Reshaping a minibinder against ribonuclease VapC

The starting design is a helical minibinder of 73 residues, modelled with its second and third helices against the ribonuclease VapC from Betaproteobacteria. Every structure and binding effect described here comes from computation rather than measurement.

Target sequence: MSDPVFVDTSVLLFSEDGARPAEREQVLAWLRELWANRTGRMSVQVLNDFYLLATQRVNPRMPQGDARAEVRRYQHWRPWATDQATVESAWSLESRFSLPFADALVVASAKAQGCTRLLSLALPHEAVFDSVQVLNPIVTAP

Starting binder: SISKLFSKAKEKFFKFFSSAGKSKYFERYFSLFIKQAESILKKNKDLSEDELEKKLYKLFENFFTYFEKKFQN

Predicted starting complex, target first:
């Protein structure tokens, strides 16, 4: 039985980044494993942030049609929709760990889905927040 | 020593955020680091001082890799 792995927006954005092909391939190897094993998790917040940043902030910008297709593809992971219980969990994490709220919400969503691992390039590698450990997919093999 | 590691970490965090024009973020990110370091110490009470120092040094390096990605142009 494989444990679920939460993937945040930074990883999805890096998977589309052509500037570092060897590192991008390492991220893609993780995503392929999570697709194959059905162990990938994420949230609606993660996908909303991916769409916004991929179409408006990264260079070169991802065409809207391509970004929407990617968001639709990730519906197969049944993204977690934030509820008030998740927000309360995020406020607790924010206070206890001095996390920015957006990062606290990512961690809370990972906890809500039973994930012990969070793939992220936007949090310190191997940082631990309650039951969740951050892994950098560039330096960690699947 | 572990206390020297914390003193050096504080100095390097302060210098990083000051030189980057991000001084307002120093307290938050140093607090985040300290809370992670305290968790390591609590979970690993049976490890030698050398082993604990290696774990804390790795945490410190991970924070600077993260800072470079988060705050670097």
């Amino acid at each position: 039985m494989s444990d679920p792995v939460f993937v945040d927006t930074s990883v999805l954005l890096f998977s589309e980044d052509g500037a570092r092909p060897a590192e991008r391939e390492q991220v893609l190897a993780w995503l392929r494993e999570l697709w194959a094993n059905r162990t990938g998790r994420m949230s609606v917040q993660v996908l909303n942030d991916f769409y916004l940043l991929a179409t408006q902030r990264v260079n070169p910008r991802m065409p809207q049609g391509d970004a929407r297709a990617e968001v639709r593809r990730y519906q197969h992971w049944r993204p977690w929709a934030t509820d008030q219980a998740t927000v309360e969990s995020a406020w607790s994490l924010e206070s206890r760990f001095s996390l920015p709220f957006a990062d606290a919400l990512v961690v809370a969503s990972a906890k809500a889905q039973g994930c012990t691992r969070l793939l992220s390039l936007a949090l310190p590698h191997e940082a631990v927040f309650d039951s969740v450990q951050v892994l950098n997919p560039i330096v960690t093999a699947p | 020593s572990i206390s020297k590691l914390f003193s050096k970490a504080k100095e390097k965090f302060f210098k990083f955020f000051s030189s980057a024009g991000k001084s307002k973020y120093f307290e938050r990110y140093f607090s985040l680091f300290i809370k992670q370091a305290e968790s390591i110490l609590k979970k690993n009470k049976d490890l030698s001082e050398d082993e604990l120092e290696k774990k804390l040094y790795k945490l410190f390096e991970n924070f600077f890799t993260y800072f470079e990605k988060k705050f670097q142009n």

The binder's second helix lies across target residues Ser95 to Pro100 and reaches the strand carrying Ala127, Val128 and Phe129. Its third helix covers the target loop from Ala122 to His125. Each mutant is built on the best design so far, the incumbent, and compared with it. Swapped residues are always the binder's, and any residue numbered above 73 is the target's.

The first mutant has serine in place of Gln36, which rests on Ala127 and hydrogen-bonds to the Val128 backbone, and glutamine in place of Lys43, which grazes Val128 and Asp130. According to the prediction, the pair makes the binder worse at holding the target. Ser36 keeps the backbone bond and Gln43 bonds to the Asp130 backbone, but the binder shifts, the Ala127 contact goes, and Lys35 leaves Ser95, Arg96 and Ser98. Serine may be too short to keep the helix seated.

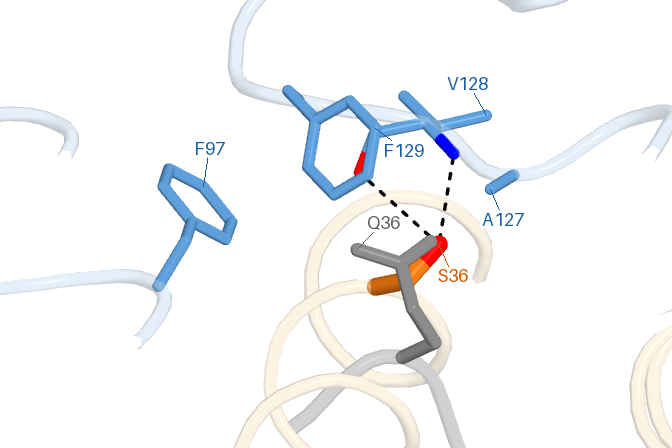
Serine in place of Gln36 near Ala127 and Val128, with the old side chain gray, the new one orange and target residues blue. The close-ups each come from a single predicted structure, whose polar contacts are dashed; only those that persist from model to model count as bonds in the text.

Next, asparagine replaces Ser39, which has no lasting contact, and arginine replaces Lys69, which brushes Leu121 and Ile138. Engagement with the target likely intensifies, and this mutant becomes the incumbent. Asn39 hydrogen-bonds to the Val128 backbone and Arg69 also skims Asn136, though Lys35 loses its bonds to Ser95 and Ser98. Extra reach could help at either position.

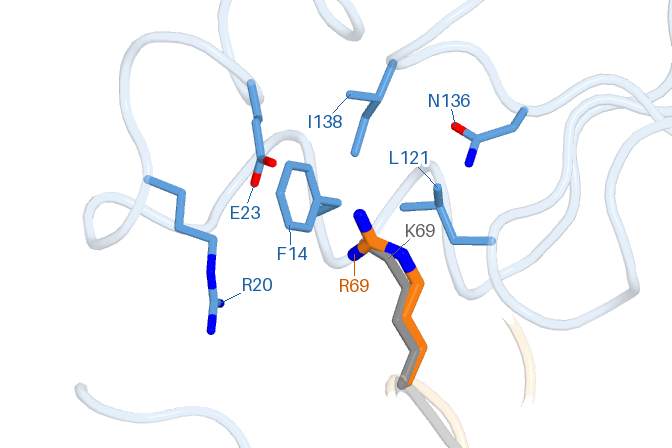
Arginine in place of Lys69, with Leu121, Asn136 and Ile138.

Lysine now goes in place of Arg28, which lies on Pro100, and tyrosine in place of Lys58, which forms a salt bridge with Glu126. Isoleucines replace Phe63, on Pro124, and Arg69, near Leu121. These swaps yield a far looser predicted binder, with no reliable placement on the target. Tyrosine cannot keep the salt bridge, but that is only one possible cause.

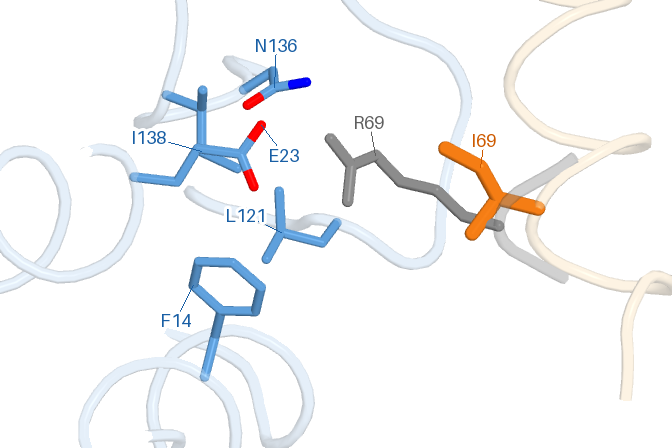
Isoleucine in place of Arg69, overlaid on the earlier pose, with Leu121, Asn136 and Ile138.

Another mutant puts glutamate in place of Gln36, on the target strand, and threonine in place of Asn62, which hydrogen-bonds to the His125 backbone. Tyrosine replaces Phe63, on Pro124, and valine replaces Tyr66, which covers Ala122 to Pro124. The prediction has it holding the target far worse, in no dependable position. Threonine and valine are less suited to helices than many residues, and may also fall short of the loop.

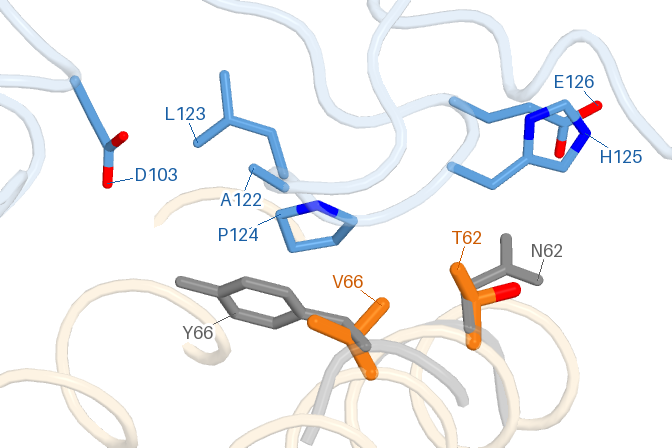
Threonine and valine in place of Asn62 and Tyr66, overlaid on the earlier pose, with Ala122 to Glu126.

Glycine in place of Leu32, which nestles against Leu99 and Phe129, comes with serine in place of Gln36, beside Ala127 to Phe129. Engagement likely fades sharply, and the binder's placement is uncertain. Both swaps strip side-chain bulk from the same largely hydrophobic patch, probably leaving it poorly covered.

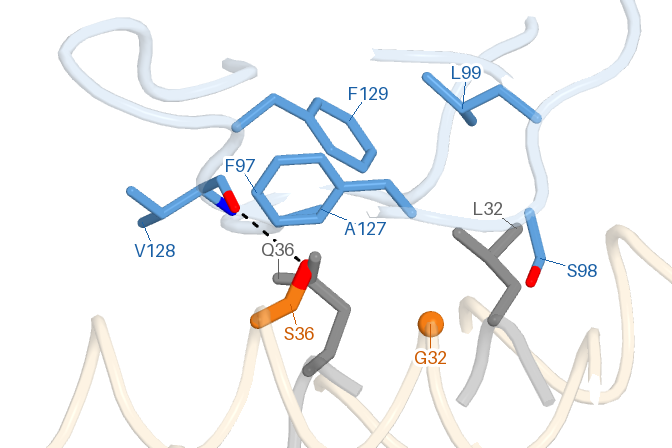
Glycine and serine in place of Leu32 and Gln36, with Leu99 and Ala127 to Phe129.

Alanine then takes the place of Leu32, against Leu99 and Phe129, while tyrosine replaces Asn62, the partner of His125. The modelled result is a much looser binder with no convincing pose. Alanine may underfill its site, tyrosine may crowd the loop, or both.

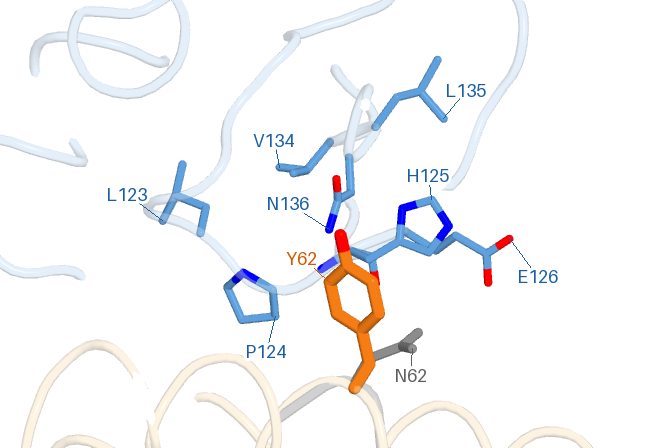
Tyrosine in place of Asn62, overlaid on the earlier pose, with Pro124, His125 and Glu126.

Serine in place of Asn62 is tried alone, changing the residue that touches His125 and bonds to its backbone. By the prediction, it makes the binder far worse at holding the target. Ser62 touches Pro124 and His125 without that bond, Asn39 loses its bond to Val128, and Lys58 loses its salt bridge. New links from Tyr66 and Lys70 to Asp103, and from Lys35 to Ser98, do not compensate. Asparagine's amide seems to have the reach and geometry this loop needs.

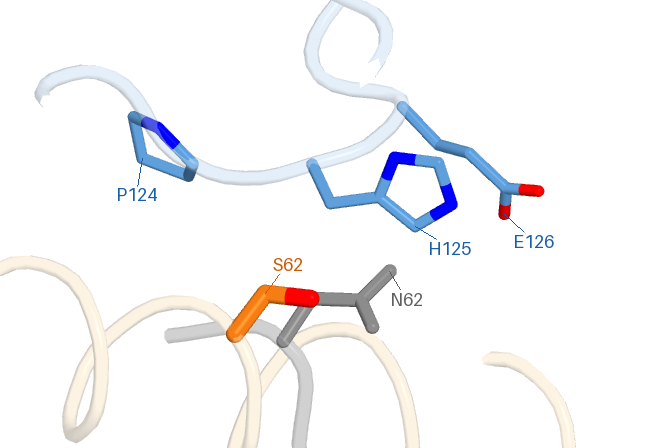
Serine in place of Asn62, with Pro124, His125 and Glu126.

Methionine is next in place of Leu32, the contact for Leu99 and Phe129. This mutant's engagement likely strengthens, and it takes over as incumbent. Met32 lies against Ser98, Leu99 and Pro124, and Lys35 regains its bonds to Ser95 and Ser98, although Asn39 lets go of the Val128 backbone. The longer, flexible hydrophobic chain appears to bridge the two target loops.

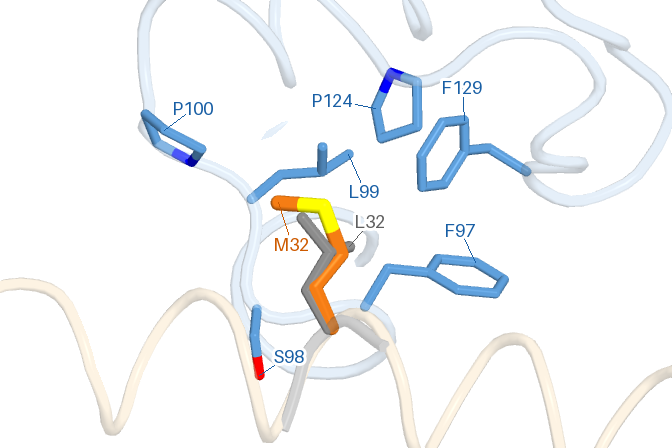
Methionine in place of Leu32, with Ser98, Leu99, Pro124 and Phe129.

The following mutant changes three lightly engaged residues, with serine in place of Tyr29 near Pro100, glutamine in place of Asn39 near Val128, and histidine in place of Lys58 near Glu126. Tyrosine also replaces Phe63, on Pro124. Together they yield a looser predicted binder. Gln39 bonds to the Val128 backbone, His58 bonds to Glu126 and Tyr63 stays on Pro124, but Ser29 has no lasting contact, Met32 leaves Leu99 and Pro124, and Lys35 leaves the Ser95 backbone. The polar gains apparently cannot repay the lost packing.

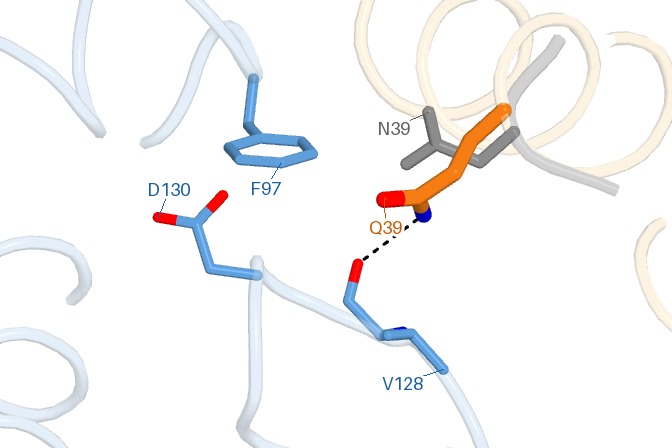
Glutamine in place of Asn39, with Phe97, Val128 and Asp130.

Alanine now replaces Ser31, which bonds to Ser98, and glutamate replaces Gln36, which bonds to the Val128 backbone. Glutamines go in place of Tyr66, over Ala122 to Pro124, and Arg69, on Leu121 and near the target's like-charged Arg20. The computed hold is far worse, with no trustworthy pose. Losing the aromatic ring may matter, as may the fact that charged glutamate cannot donate a hydrogen bond as glutamine can.

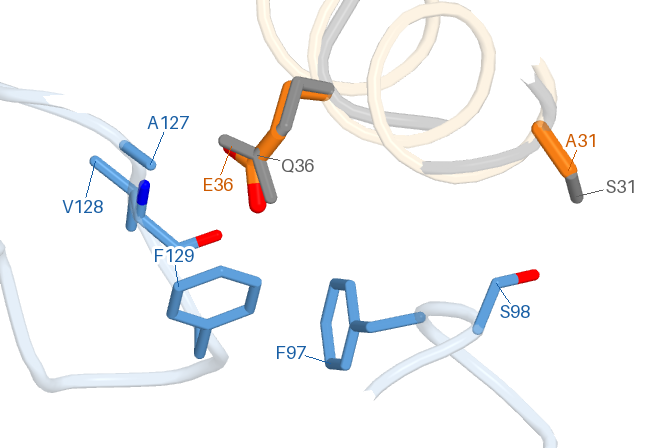
Glutamate and alanine in place of Gln36 and Ser31, overlaid on the earlier pose, with Ser98, Ala127 and Val128.

Then come lysine in place of Arg28, on Pro100, and glycine in place of Met32, between the loops. Glutamate replaces Lys35, which meets Ser95 to Ser98, and phenylalanine replaces Asn62, which bonds to His125 and Glu126. Engagement likely drops steeply, and no clear binding position emerges. With packing, charge and hydrogen bonding all altered, no single swap can be blamed.

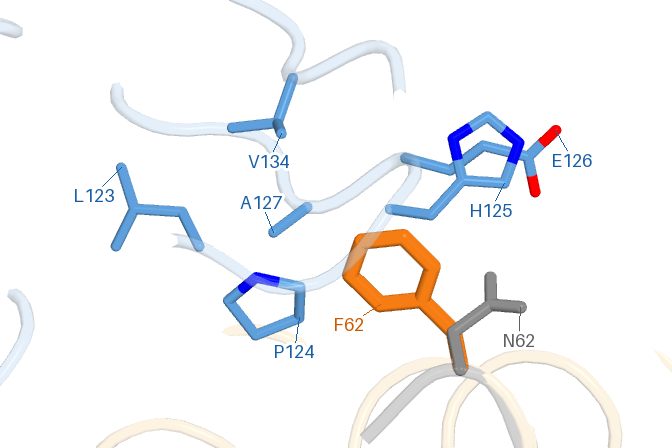
Phenylalanine in place of Asn62, overlaid on the earlier pose, with Pro124, His125 and Glu126.

Lysine in place of Arg28, on Pro100, is also combined with serines in place of Lys35, along Ser95 to Ser98, Gln36, on Ala127 and Val128, and Tyr57, which has no regular target contact. The set yields a far looser modelled binder that cannot be placed with confidence. Shortening neighbouring side chains plausibly leaves the second helix too little to grip with.

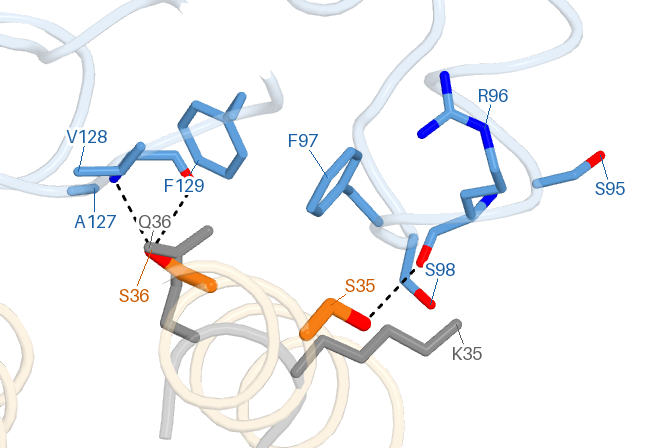
Serines in place of Lys35 and Gln36, with Ser95 to Ser98, Ala127 and Val128.

Another mutant has arginines in place of Lys10 and Lys70 and serine in place of Glu27, none in sustained contact with the target, plus lysine in place of Ser31, which bonds to Ser98. According to the prediction, it is better at holding the target, and it becomes the incumbent. Arg10 and Ser27 stay clear, Lys31 grazes Ser98 and Arg70 grazes Ala122. Elsewhere, Arg28 now bonds through its own backbone to Ser98 and also bonds to the Leu99 backbone, while Met32 adds Phe129 and Lys35 keeps only Phe97. The gain seems indirect, perhaps a reseating of the helix, and cannot be assigned to one swap.

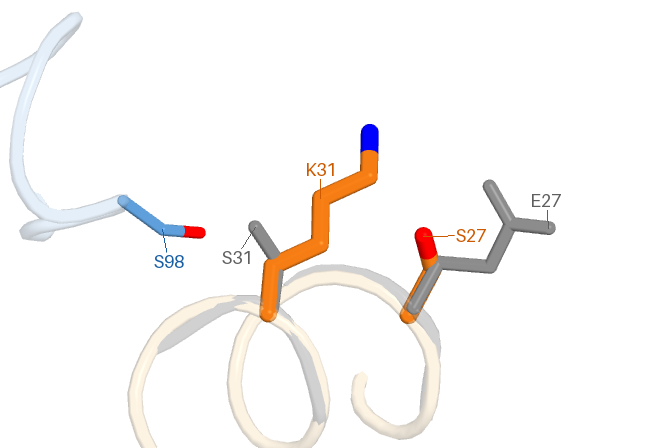
Lysine and serine in place of Ser31 and Glu27, with Ser98.

Leucine next replaces Arg28, which engages Ser98 to Pro100, and glutamate replaces Tyr29, at the edge of Pro100. Glutamine goes in place of Asn62, bonded to His125 and Glu126, and isoleucine in place of Phe63, on Pro124. Engagement likely weakens greatly, leaving the pose unresolved. Leucine has no polar tip to offer, and glutamine may overshoot, though neither is tested alone.

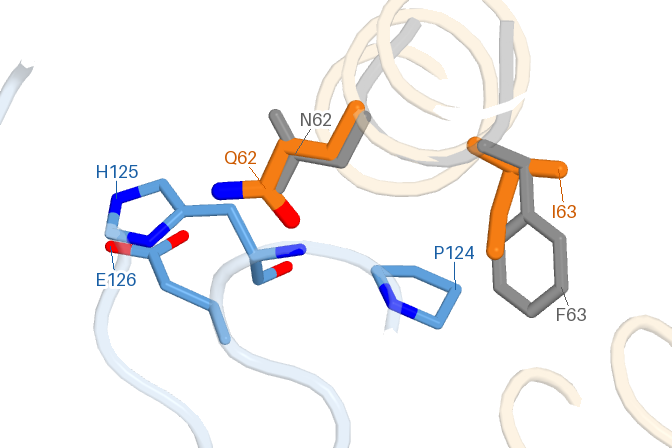
Glutamine and isoleucine in place of Asn62 and Phe63, overlaid on the earlier pose, with Pro124, His125 and Glu126.

Proline in place of Lys31 alters a residue that only skims Ser98. It yields a far looser predicted binder. Pro31 skims Ser98 too, but the bond from the Arg28 backbone to Ser98 disappears. Proline lacks the backbone hydrogen a helix depends on, so it probably distorts this turn.

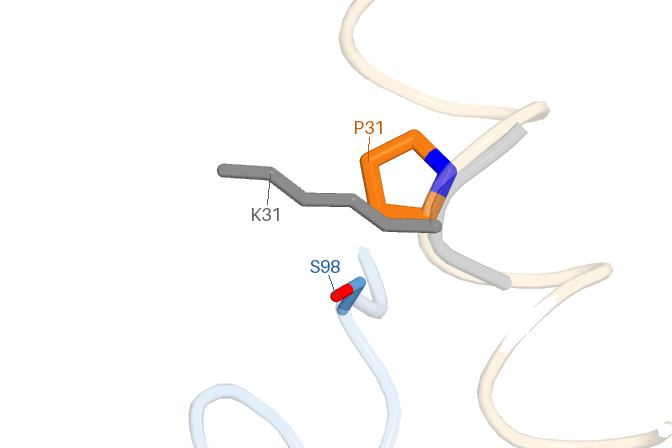
Proline in place of Lys31, with Ser98.

Lysine in place of Arg28 is now tried alone, at the residue that bonds to Ser98 and Leu99 and lies on Pro100. The prediction makes this binder far worse at holding the target. Lys28 keeps the Ser98 and Pro100 contacts, and Lys31 moves onto Ser98, but the bond to the Leu99 backbone is gone. Since the charge is unchanged, the reach and hydrogen-bonding ability of arginine's guanidinium group seem to be what count.

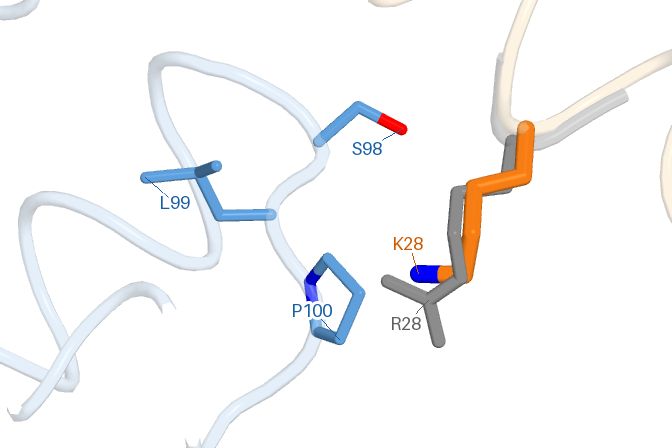
Lysine in place of Arg28, with Ser98, Leu99 and Pro100.

Glycine in place of Met32, which touches Ser98, Leu99, Pro124 and Phe129, is paired with asparagine in place of Lys35, on Phe97. Engagement likely fades badly. The binder shifts, with Gly32 just reaching Phe97 and Ser98, and Asn35 just reaching Arg96. Arg70 gains a salt bridge to Asp103, but Arg28 leaves Pro100, and the bonds from Asn62 to Glu126 and Tyr66 to Ala122 break. Hollowing out the centre appears to unsettle both helices.

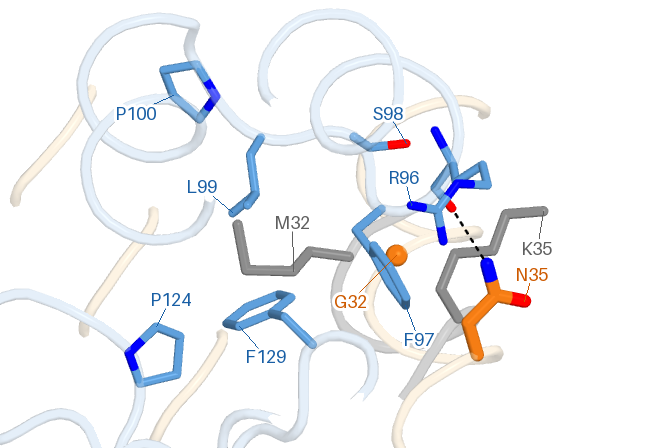
Glycine and asparagine in place of Met32 and Lys35, with Arg96 to Pro100, Pro124 and Phe129.

Glycine in place of Met32, the bridge between the loops, is also tried by itself. It yields a looser modelled binder, by a smaller margin than the pair. Gly32 has only glancing contact with Phe97 and Ser98, and the same Arg28, Asn62 and Tyr66 interactions vanish. Tyr29 settles on Ser98 and Pro100, and Asn62 on Pro124, perhaps cushioning the loss. The comparison suggests that Lys35 helps, at least when methionine is absent.

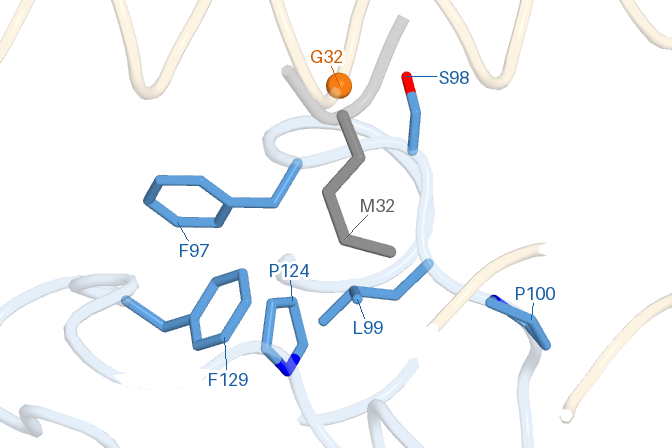
Glycine in place of Met32, with Phe97 to Pro100, Pro124 and Phe129.

The same glycine in place of Met32 then joins serine in place of Gln36, which lies on Ala127 and Val128 and bonds to the Val128 backbone. The predicted hold on the target is far worse. The binder adopts a different pose, with Gly32 brushing Pro124 and His125, and Ser36 bonded to Asn136. Since glycine alone costs less, Gln36 probably helps keep the helix aligned with the strand.

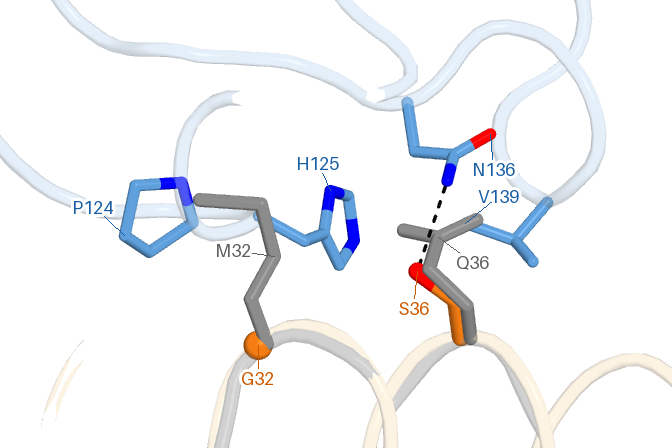
Glycine and serine in place of Met32 and Gln36, with the old binder overlaid on the new pose, beside Pro124, His125 and Asn136.

The best design overall is the surviving incumbent, which carries Arg10, Ser27, Lys31, Met32, Asn39, Arg69 and Arg70. It is predicted to bind far better than the starting design, with a confidently modelled interface.

Final binder: SISKLFSKAREKFFKFFSSAGKSKYFSRYFKMFIKQAENILKKNKDLSEDELEKKLYKLFENFFTYFERRFQN

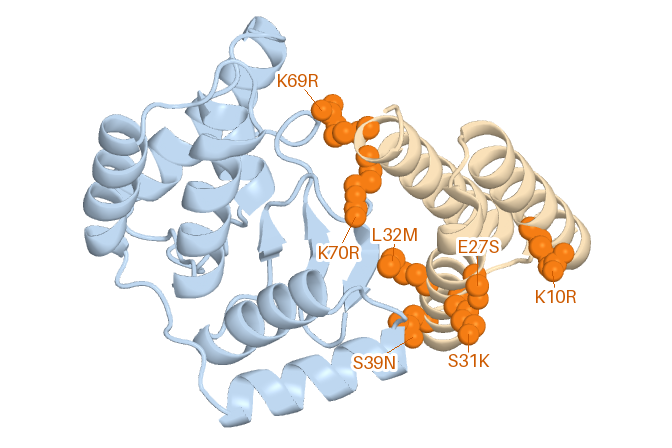
The whole final complex, with the target pale blue, the binder pale orange and side chains that differ from the start as orange spheres.

Against this target, the predictions favor a long, flexible hydrophobic side chain at binder position 32, where methionine spans Leu99, Pro124 and Phe129. Around it they favor polar side chains that reach the target's backbone: arginine at 28 for Leu99, asparagine at 62 for His125, and glutamine at 36 for Val128. Lys35 on Phe97 appears useful too. Aromatic rings at 63 and 66 cover the Ala122 to Pro124 loop, Lys58 pairs with Glu126, and Arg69 rests on Leu121 despite the target's nearby Arg20, although none of these was changed alone. The predictions weigh against glycine at 32, proline at 31, shortened side chains at 35, 36 and 62, and even the seemingly mild swap of lysine in place of Arg28. New contacts at the rim are not predicted to make up for a loosened centre.